The target is a DUF2262 domain-containing protein from Clostridium tetani.

Target sequence: MSISLDISLKDKDTFDNNKIENYIKEFKKHLIWIENNEKAICDALIEDDMIGLAEEWVESSEETVINGEKVYVDGDNIFKLPISEEDFCKSLYFNSIVVRIDEDMEIMDSRIMIEAFIDTNPDYFAGHSMEVTITDNYKISVDGLAG

Starting minibinder sequence: KEIEYRVKDEEELPKVIVKVIKKYGIDESLTIELFEDEDELGITVTVQADGDTFVIRDDGPGDLDELLDLLDLIIEEIEEEEE

Backbone model:
């Protein structure tokens, strides 16, 4: 897992200990929010039909029968359909989180942008990550599969 | 260019990070990488400032809670040096 803080500053002469401290505090604040709101992130993924997409990807995997039950196999992954919301949310883990701060909003339309890349275990998407963007007011946007 | 610091003690990690940040400033990014690679867990801190990259490595295990604790220690170190 990779977690980074990326700050866009207009002027290199702004070496200011108070600004650095405040950016670190904002970084921490947003990481705590993510830790406390994983359910809201999963609900956003489900609302964008990522379970349906996961089932399509699983159905394209190699099919076999184990103990009289139809299963799908991809490497070490064994899948059963349908994928419940509970199992989908439990499968999620962050691959990377980037917190971007654009103080003057010269590059971004919002001062804060959080980019998260989310994987699943078992791996429903054959090594692809789901991409989520979170902006000011913690509005969650699902961008789809990356990779 | 990339410049590497090695930290001998966990207690020194936030102090080294603050010294690097203060000496060179942050002008692009601060990257803290938590990695799980078989039997190795750790924290790699990369500071990019003034066109240079400074890599600070700690051999200790890392997770999000440890990162949050490290951020607290960095904040405390910055506040102490301002007095």
């Amino acid at each position: 897992m990779s977690i980074s803080l990326d700050i866009s500053l207009k002027d290199k002469d702004t070496f200011d200990n108070n600004k650095i401290e405040n950016y670190i505090k904002e970084f921490k604040k947003h990481l705590i929010w993510i830790e406390n709101n994983e359910k809201a992130i999963c609900d956003a993924l489900i609302e964008d039909d990522m379970i349906g997409l996961a089932e399509e990807w699983v159905e394209s995997s190699e099919e076999t029968v184990i103990n009289g039950e139809k299963v799908y196999v991809d490497g070490d992954n064994i899948f059963k359909l349908p994928i419940s919301e509970e199992d989908f949310c439990k499968s999620l883990y962050f691959n990377s989180i980037v917190v971007r701060i654009d103080e003057d909003m010269e590059i971004m339309d919002s001062r804060i942008m959080i980019e998260a890349f989310i994987d699943t275990n078992p791996d429903y998407f054959a090594g692809h990550s789901m991409e989520v963007t979170i902006t000011d007011n913690y509005k969650i946007s699902v961008d789809g599969l990356a990779g | 260019k990339e410049i590497e610091y090695r930290v001998k003690d966990e207690e020194e990690l936030p102090k080294v990070i603050v010294k690097v940040i203060k000496k060179y400033g942050i002008d692009e990014s601060l990257t803290i990488e938590l990695f799980e690679d078989e039997d190795e867990l750790g924290i790699t801190v990369t500071v990019q400032a003034d066109g240079d990259t400074f890599v600070i490595r700690d051999d200790g295990p890392g997770d999000l809670d440890e990162l949050l604790d490290l951020l607290d220690l960095i904040i405390e170190e910055i506040e102490e040096e301002e007095e």

All structures here are modeled, and every effect on binding is a prediction drawn from them rather than a measurement.

The expectation for L64D+D72M is that it greatly weakens binding. In the starting design, which is the first template, binder Leu64 rests against target Leu31 and Glu35, while Asp72 forms a salt bridge with target Lys28. The variant has no reliable binding geometry. Asp64 would place a negative charge beside a hydrophobic residue and an acid, and Met72 cannot form the salt bridge, so either mutation could be responsible.

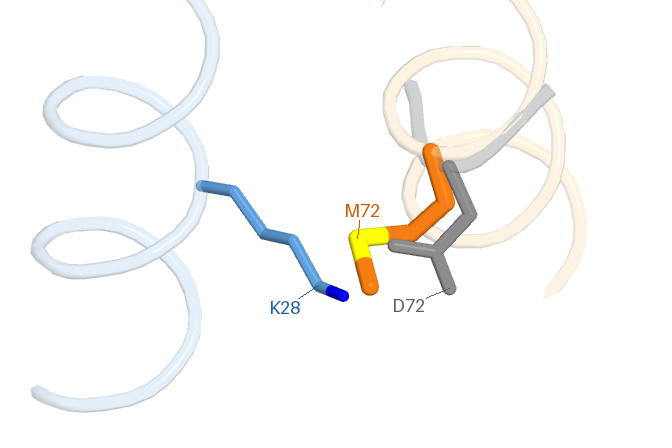
D72M near target Lys28, with the variant overlaid on the template's pose (old side chain gray, new orange, target residues blue). Only one of the repeated predictions is pictured each time, with dashes for its possible hydrogen bonds; the discussion ignores those that don't recur across predictions.

As for the G25M+I75T variant, it is predicted to bind about as well as the template. Binder Met25 lies against target Phe15, which glycine only grazed, and Thr75 keeps the isoleucine's contacts with target Glu21, Ile24 and Lys25. Binder Leu34 loses its backbone hydrogen bond to target Met1, so gains and losses may cancel.

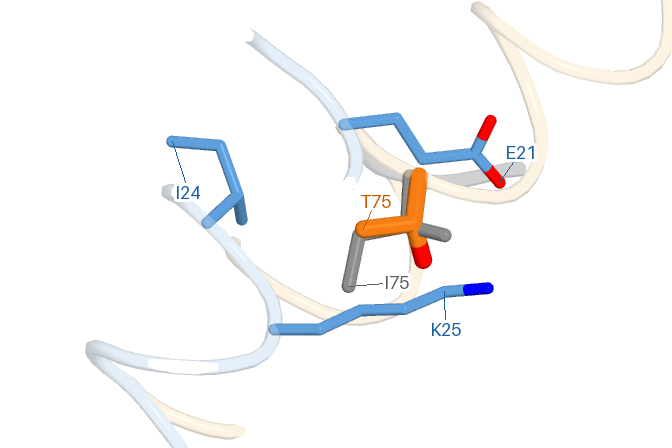
I75T with target Glu21, Ile24 and Lys25.

Consider E33K+L64I+E82K. It leaves predicted binding essentially unchanged. Binder Lys33 shifts from target Ser2 to Ser4, and Ile64 trades target Leu31 for Ile3. Lys82 replaces a repulsion from target Glu21 with a salt bridge and hydrogen-bonds to target Asn18. However, the binder's second strand loses backbone hydrogen bonds to target Leu5 and Ile7, perhaps offsetting the better charge pairing.

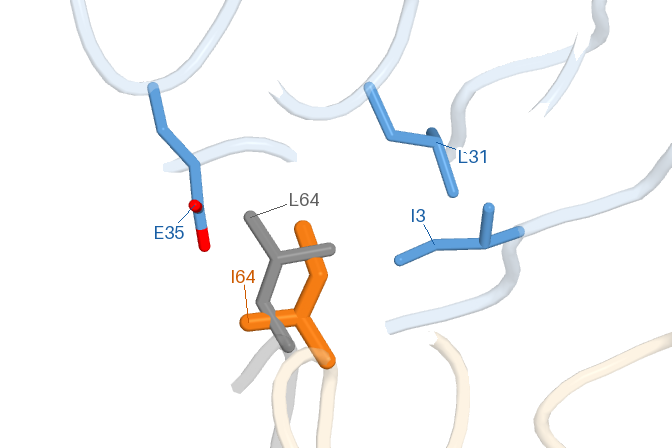
L64I with target Ile3, Leu31 and Glu35.

Incorporating L71S+I75Q+E82D is expected to reduce affinity sharply. In the template, binder Leu71 covers target Ile24, Phe27 and Lys28, Ile75 continues along the same target helix, and Glu82 touches target Asn17. The variant cannot be placed on the target with confidence. Polar replacements at 71 and 75 probably remove hydrophobic packing between the helices, although no single mutation can be blamed.

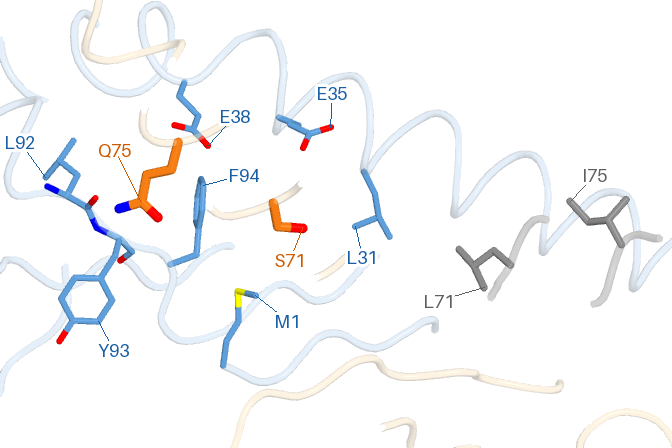
L71S+I75Q overlaid on the template's pose, with target Met1, Leu31, Glu35, Glu38, Leu92, Tyr93 and Phe94.

The prediction for E82Q is that binding stays about the same. Binder Glu82 touched target Asn17 and lay near the like-charged Glu21, whereas the neutral glutamine hydrogen-bonds to target Asn18. Repulsion at this end of the binder appears to cost little.

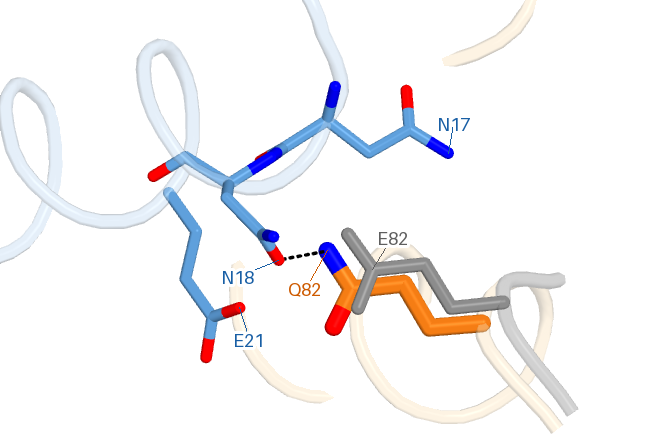
E82Q with target Asn17, Asn18 and Glu21.

The K1M+L30I variant, in turn, binds much like the template in the model. Binder residue 1 makes no lasting target contact in either form. In the second strand, Leu30 formed a backbone hydrogen bond with target Leu5, while Ile30 only brushes target Leu5, Asp6 and Ile7, at no evident cost.

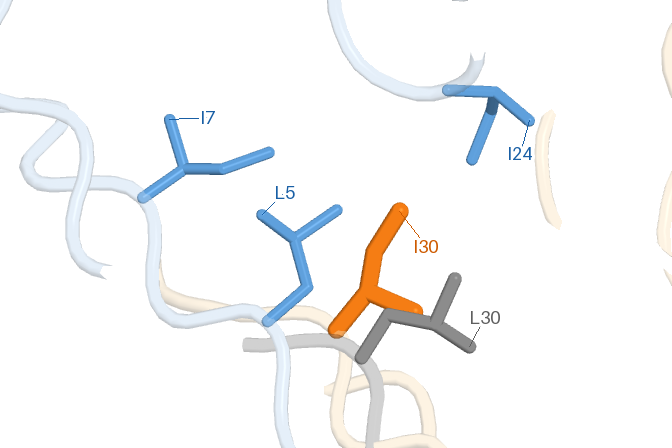
L30I with target Leu5, Ile7 and Ile24.

Next comes L30I alone. It makes no appreciable difference to predicted binding. Binder Ile30 again has only a glancing contact with target Leu5, and the two leucine isomers seem interchangeable in this setting.

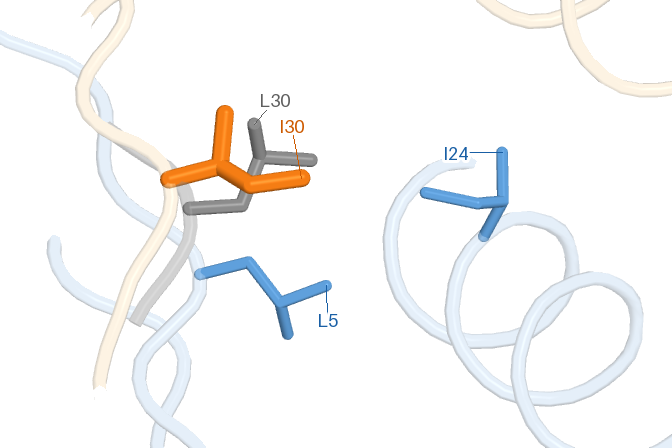
L30I with target Leu5 and Ile24.

Introducing L30I+I32F is expected to raise affinity. Both binder residues keep their backbone hydrogen bonds, to target Leu5 and Ile3 respectively. Ile30 now also packs against Leu5, and Phe32 reaches target Phe27. Since L30I alone was neutral, the gain points to the phenylalanine, possibly acting with Ile30. Its larger ring plausibly fills hydrophobic space between the target's strand and helix. This variant becomes the template.

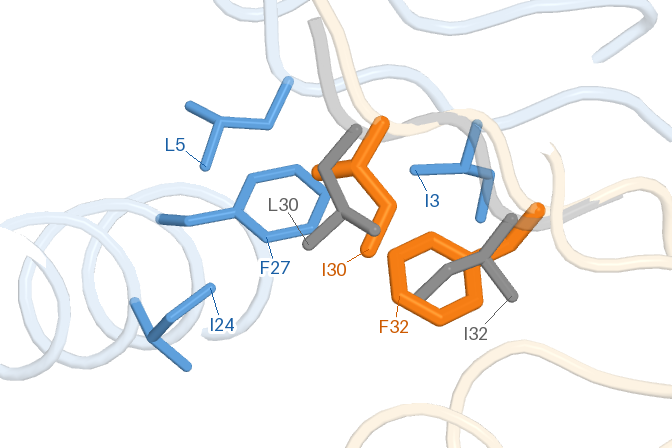
L30I+I32F with target Ile3, Leu5, Ile24 and Phe27.

The expectation for Y24W+D27S+E79K is that binding changes little. Binder residue 24 still lacks a stable target contact, and Ser27 touches target Lys12 as aspartate did. Binder Glu79 paired with target Lys25 while lying close to Glu21. Lys79 reverses these relationships, exchanging one attraction and repulsion for another.

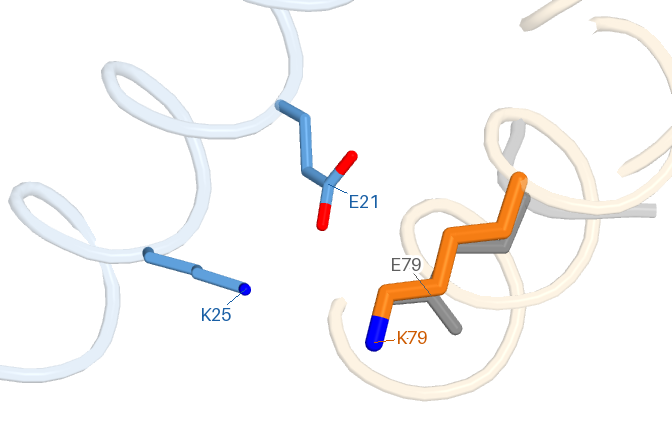
E79K with target Glu21 and Lys25.

As for the Q48K variant, its predicted binding matches the template's. Binder residue 48, in the third strand, has no persistent contact with the target as either glutamine or lysine.

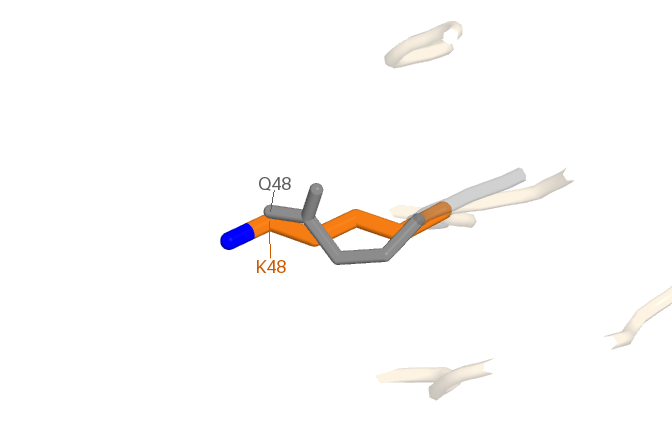
Q48K, with no target residue near enough to be drawn.

Consider D27L+Q48K+I78L. It helps binding in the model. In the binder's loop, Asp27 touched target Lys12, whereas Leu27 settles against target Ile7 and Ile20, and binder Glu28 gains a salt bridge to Lys12. Leu78 contacts target Glu21 as isoleucine did, and Lys48 stays clear of the target. The hydrophobic packing at 27 is the likeliest explanation, though it is not separated from I78L. All three mutations enter the template.

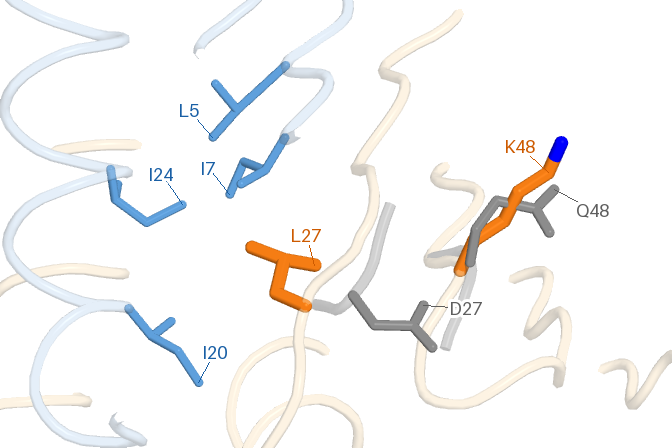
D27L+Q48K with target Leu5, Ile7, Ile20 and Ile24, the previous binder overlaid on the new pose.

Incorporating G25F+L27Q+D72Y is predicted to lower affinity greatly. The binder adopts a different pose, in which Gln27 leaves target Ile7 and Ile20 for Leu9, and Phe25 only skims target Lys12 and Asp13. Tyr72 lies on target Ile24, and the salt bridge to target Lys28 is gone. Losing both a hydrophobic anchor and a charge pair may explain the shift, as may crowding from the new rings.

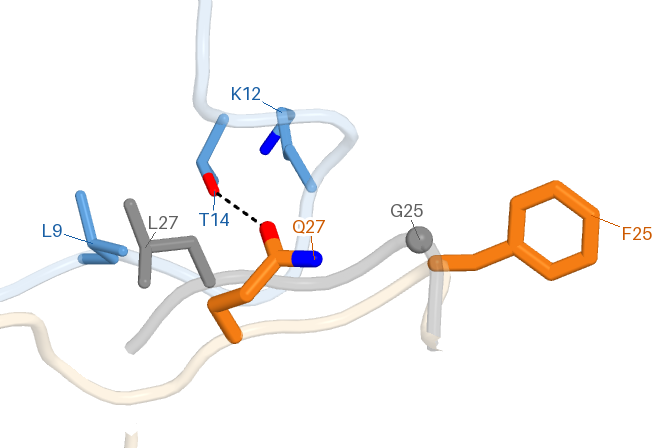
G25F+L27Q with target Leu9, Lys12 and Thr14, the previous binder overlaid on the new pose.

The prediction for L64I is that it strengthens binding. Binder residue 64 moves from target Leu31 and Glu35 to Met1 and Ile3, and binder Leu68 gains contact with target Lys28. The branched side chain seems to fit well against the hydrophobic start of the target's strand. Its earlier neutral result came with other mutations and a different template, either of which could have masked a benefit. L64I is carried forward.

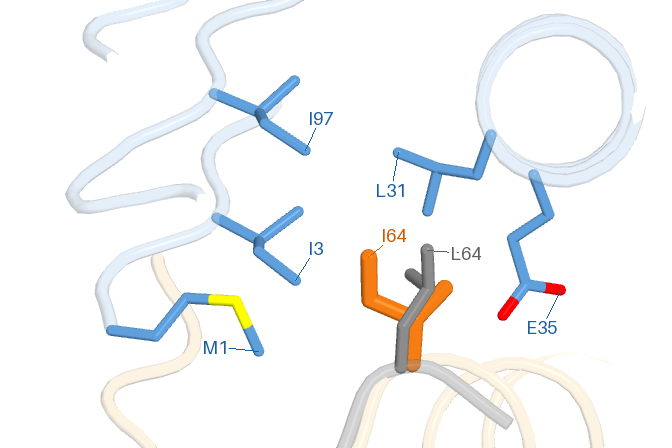
L64I with target Met1, Ile3, Leu31, Glu35 and Ile97.

The E33M variant, in turn, is modeled to bind the target less well. Binder Glu33 scarcely touched target Met1 and Ser2, while Met33 packs against Ser2. Binder Asp72 loses its packing on target Lys28, but these small changes do not clearly explain the decline.

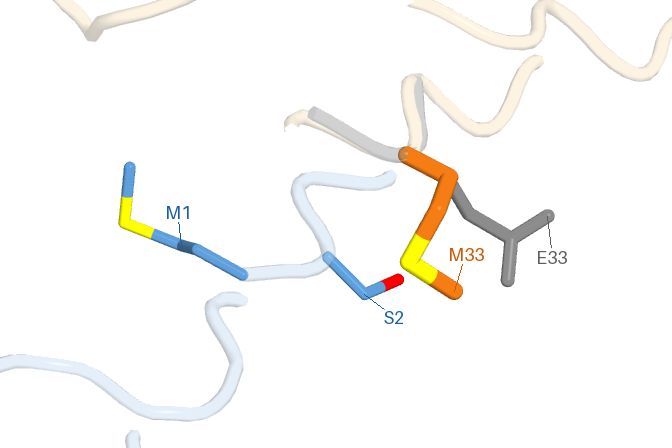
E33M with target Met1 and Ser2.

Next comes L27K. It hurts predicted binding. Binder Lys27 contacts target Phe15 in place of Ile7 and Ile20. The neighboring binder Ile26 shifts onto Ile7 and gives up target Lys12 and Phe15. This single mutation supports the inference that position 27 needs a hydrophobic side chain, as a charged one is poorly suited to lie between isoleucines.

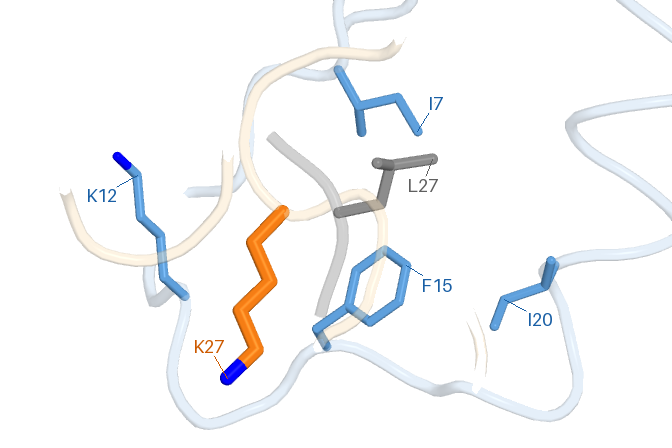
L27K with target Ile7, Lys12, Phe15 and Ile20.

Introducing L34Y+L78A is expected to cut affinity substantially. Binder Tyr34 retains the backbone hydrogen bond to target Met1, but Ala78 hardly reaches target Glu21, on which leucine rested. Binder Leu71 and Ile74 gain contact with target Ile24. Lost helix packing or poor accommodation of the tyrosine may be responsible, though the contacts do not account for so large a drop.

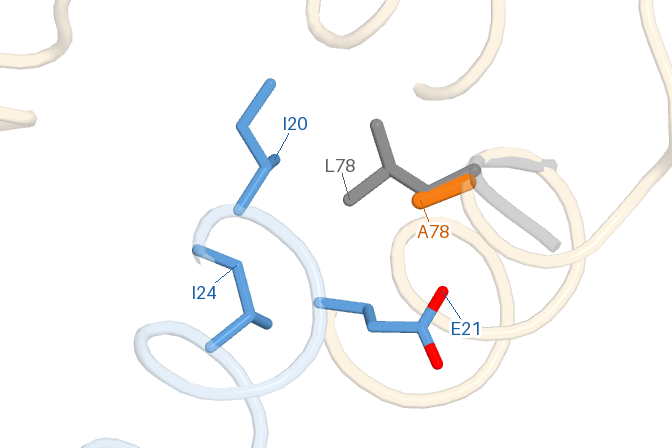
L78A with target Ile20, Glu21 and Ile24.

The expectation for I30M+I64Y is that binding remains about level. Binder Met30 keeps the backbone hydrogen bond to target Leu5 but packs on target Ile24 instead. Tyr64 gives up target Met1, keeps Ile3, and extends to Leu31 and Glu35, hydrogen-bonding to the Leu31 backbone. Both positions appear to tolerate other large, mostly nonpolar side chains, at least together.

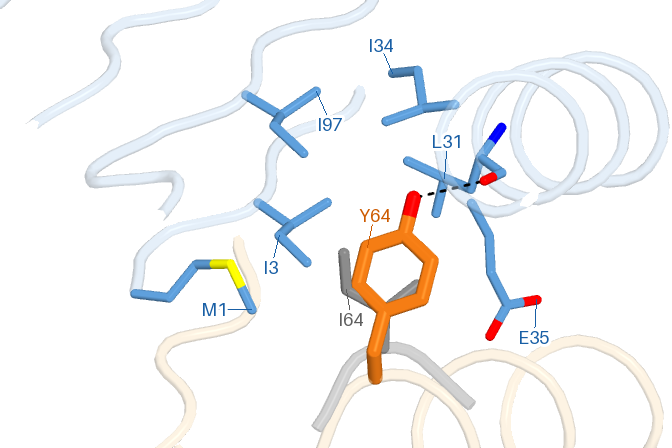
I64Y with target Met1, Ile3, Leu31, Ile34, Glu35 and Ile97.

As for the I30A+E33W+I75T variant, it is predicted to bind far more weakly. Binder Ala30 keeps its backbone hydrogen bond but no longer packs on target Leu5, and Trp33 lies against target Ser2. Thr75 contacts target Glu21 instead of Ile24 and Lys25, and binder Glu79 loses its salt bridge to Lys25. Because I75T was tolerated in an earlier combination, the truncation at 30 and another nonpolar residue at 33 are plausible causes, but none is isolated.

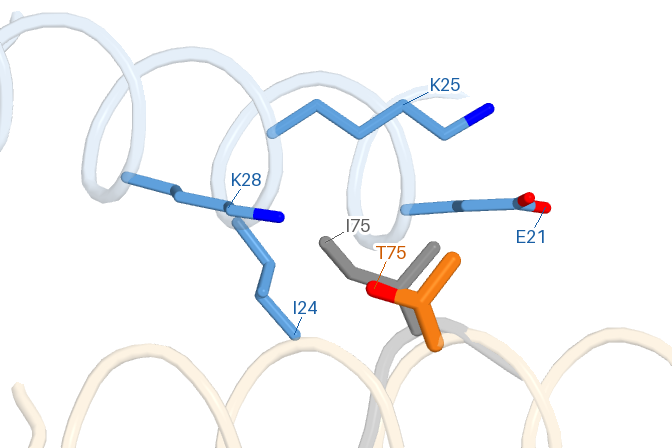
I75T with target Glu21, Ile24, Lys25 and Lys28.

Consider S29I+I30L. It weakens binding in the model. Binder Ile29 contacts target Asp6 as serine did, now setting a nonpolar group against an acid. Leu30 preserves the backbone hydrogen bond to target Leu5 but loses the side-chain packing. Either could matter, since leucine and isoleucine at 30 were equivalent when compared without Phe32.

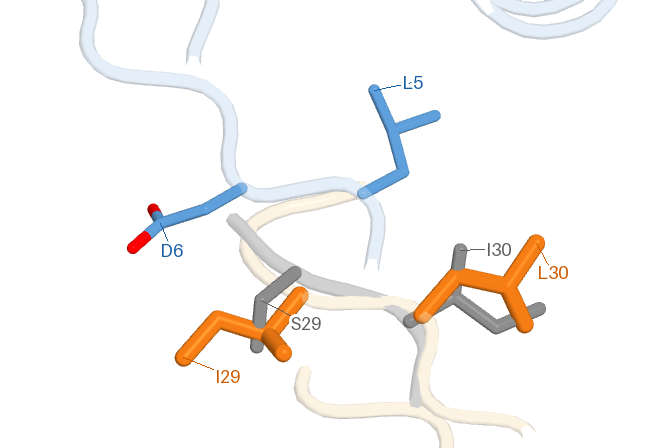
S29I+I30L with target Leu5 and Asp6.

The best design overall carries D27L+L30I+I32F+Q48K+L64I+I78L. It has a confidently modeled interface and is predicted to bind far better than the starting design.

Final sequence: KEIEYRVKDEEELPKVIVKVIKKYGILESITFELFEDEDELGITVTVKADGDTFVIRDDGPGDIDELLDLLDLIIEELEEEEE

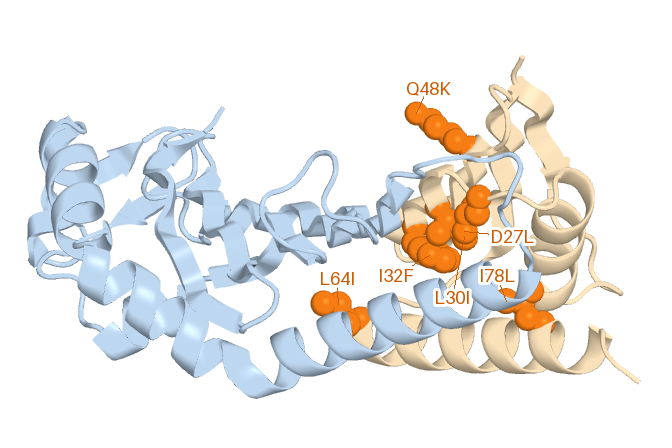
The final complex, with the target pale blue, the binder pale orange and side chains that differ from the start as orange spheres.

The predictions favor a binder that pairs a strand with the target's N-terminal strand and lays a helix along the adjacent target helix. Binder residues 28, 30, 32 and 34 supply backbone hydrogen bonds to target Ile7, Leu5, Ile3 and Met1. Hydrophobic side chains fill in around this pairing: leucine at 27 against target Ile7 and Ile20, isoleucine or methionine at 30, and phenylalanine at 32 against target Phe27. On the binder's helix, the models favor isoleucine at 64 against target Met1 and Ile3, and the best design keeps aliphatic residues at 67, 68, 71, 75 and 78, along with Asp72 paired to target Lys28.

The clearest things to avoid, according to the predictions, are lysine at binder position 27 and methionine in place of Glu33. Evidence from combined mutations also argues against polar residues at 27, 64 or 71, alanine at 30 or 78, a nonpolar residue at 29, tyrosine at 34, and loss of Asp72. Changes of charge at binder positions 48, 79 and 82 offer little predicted gain.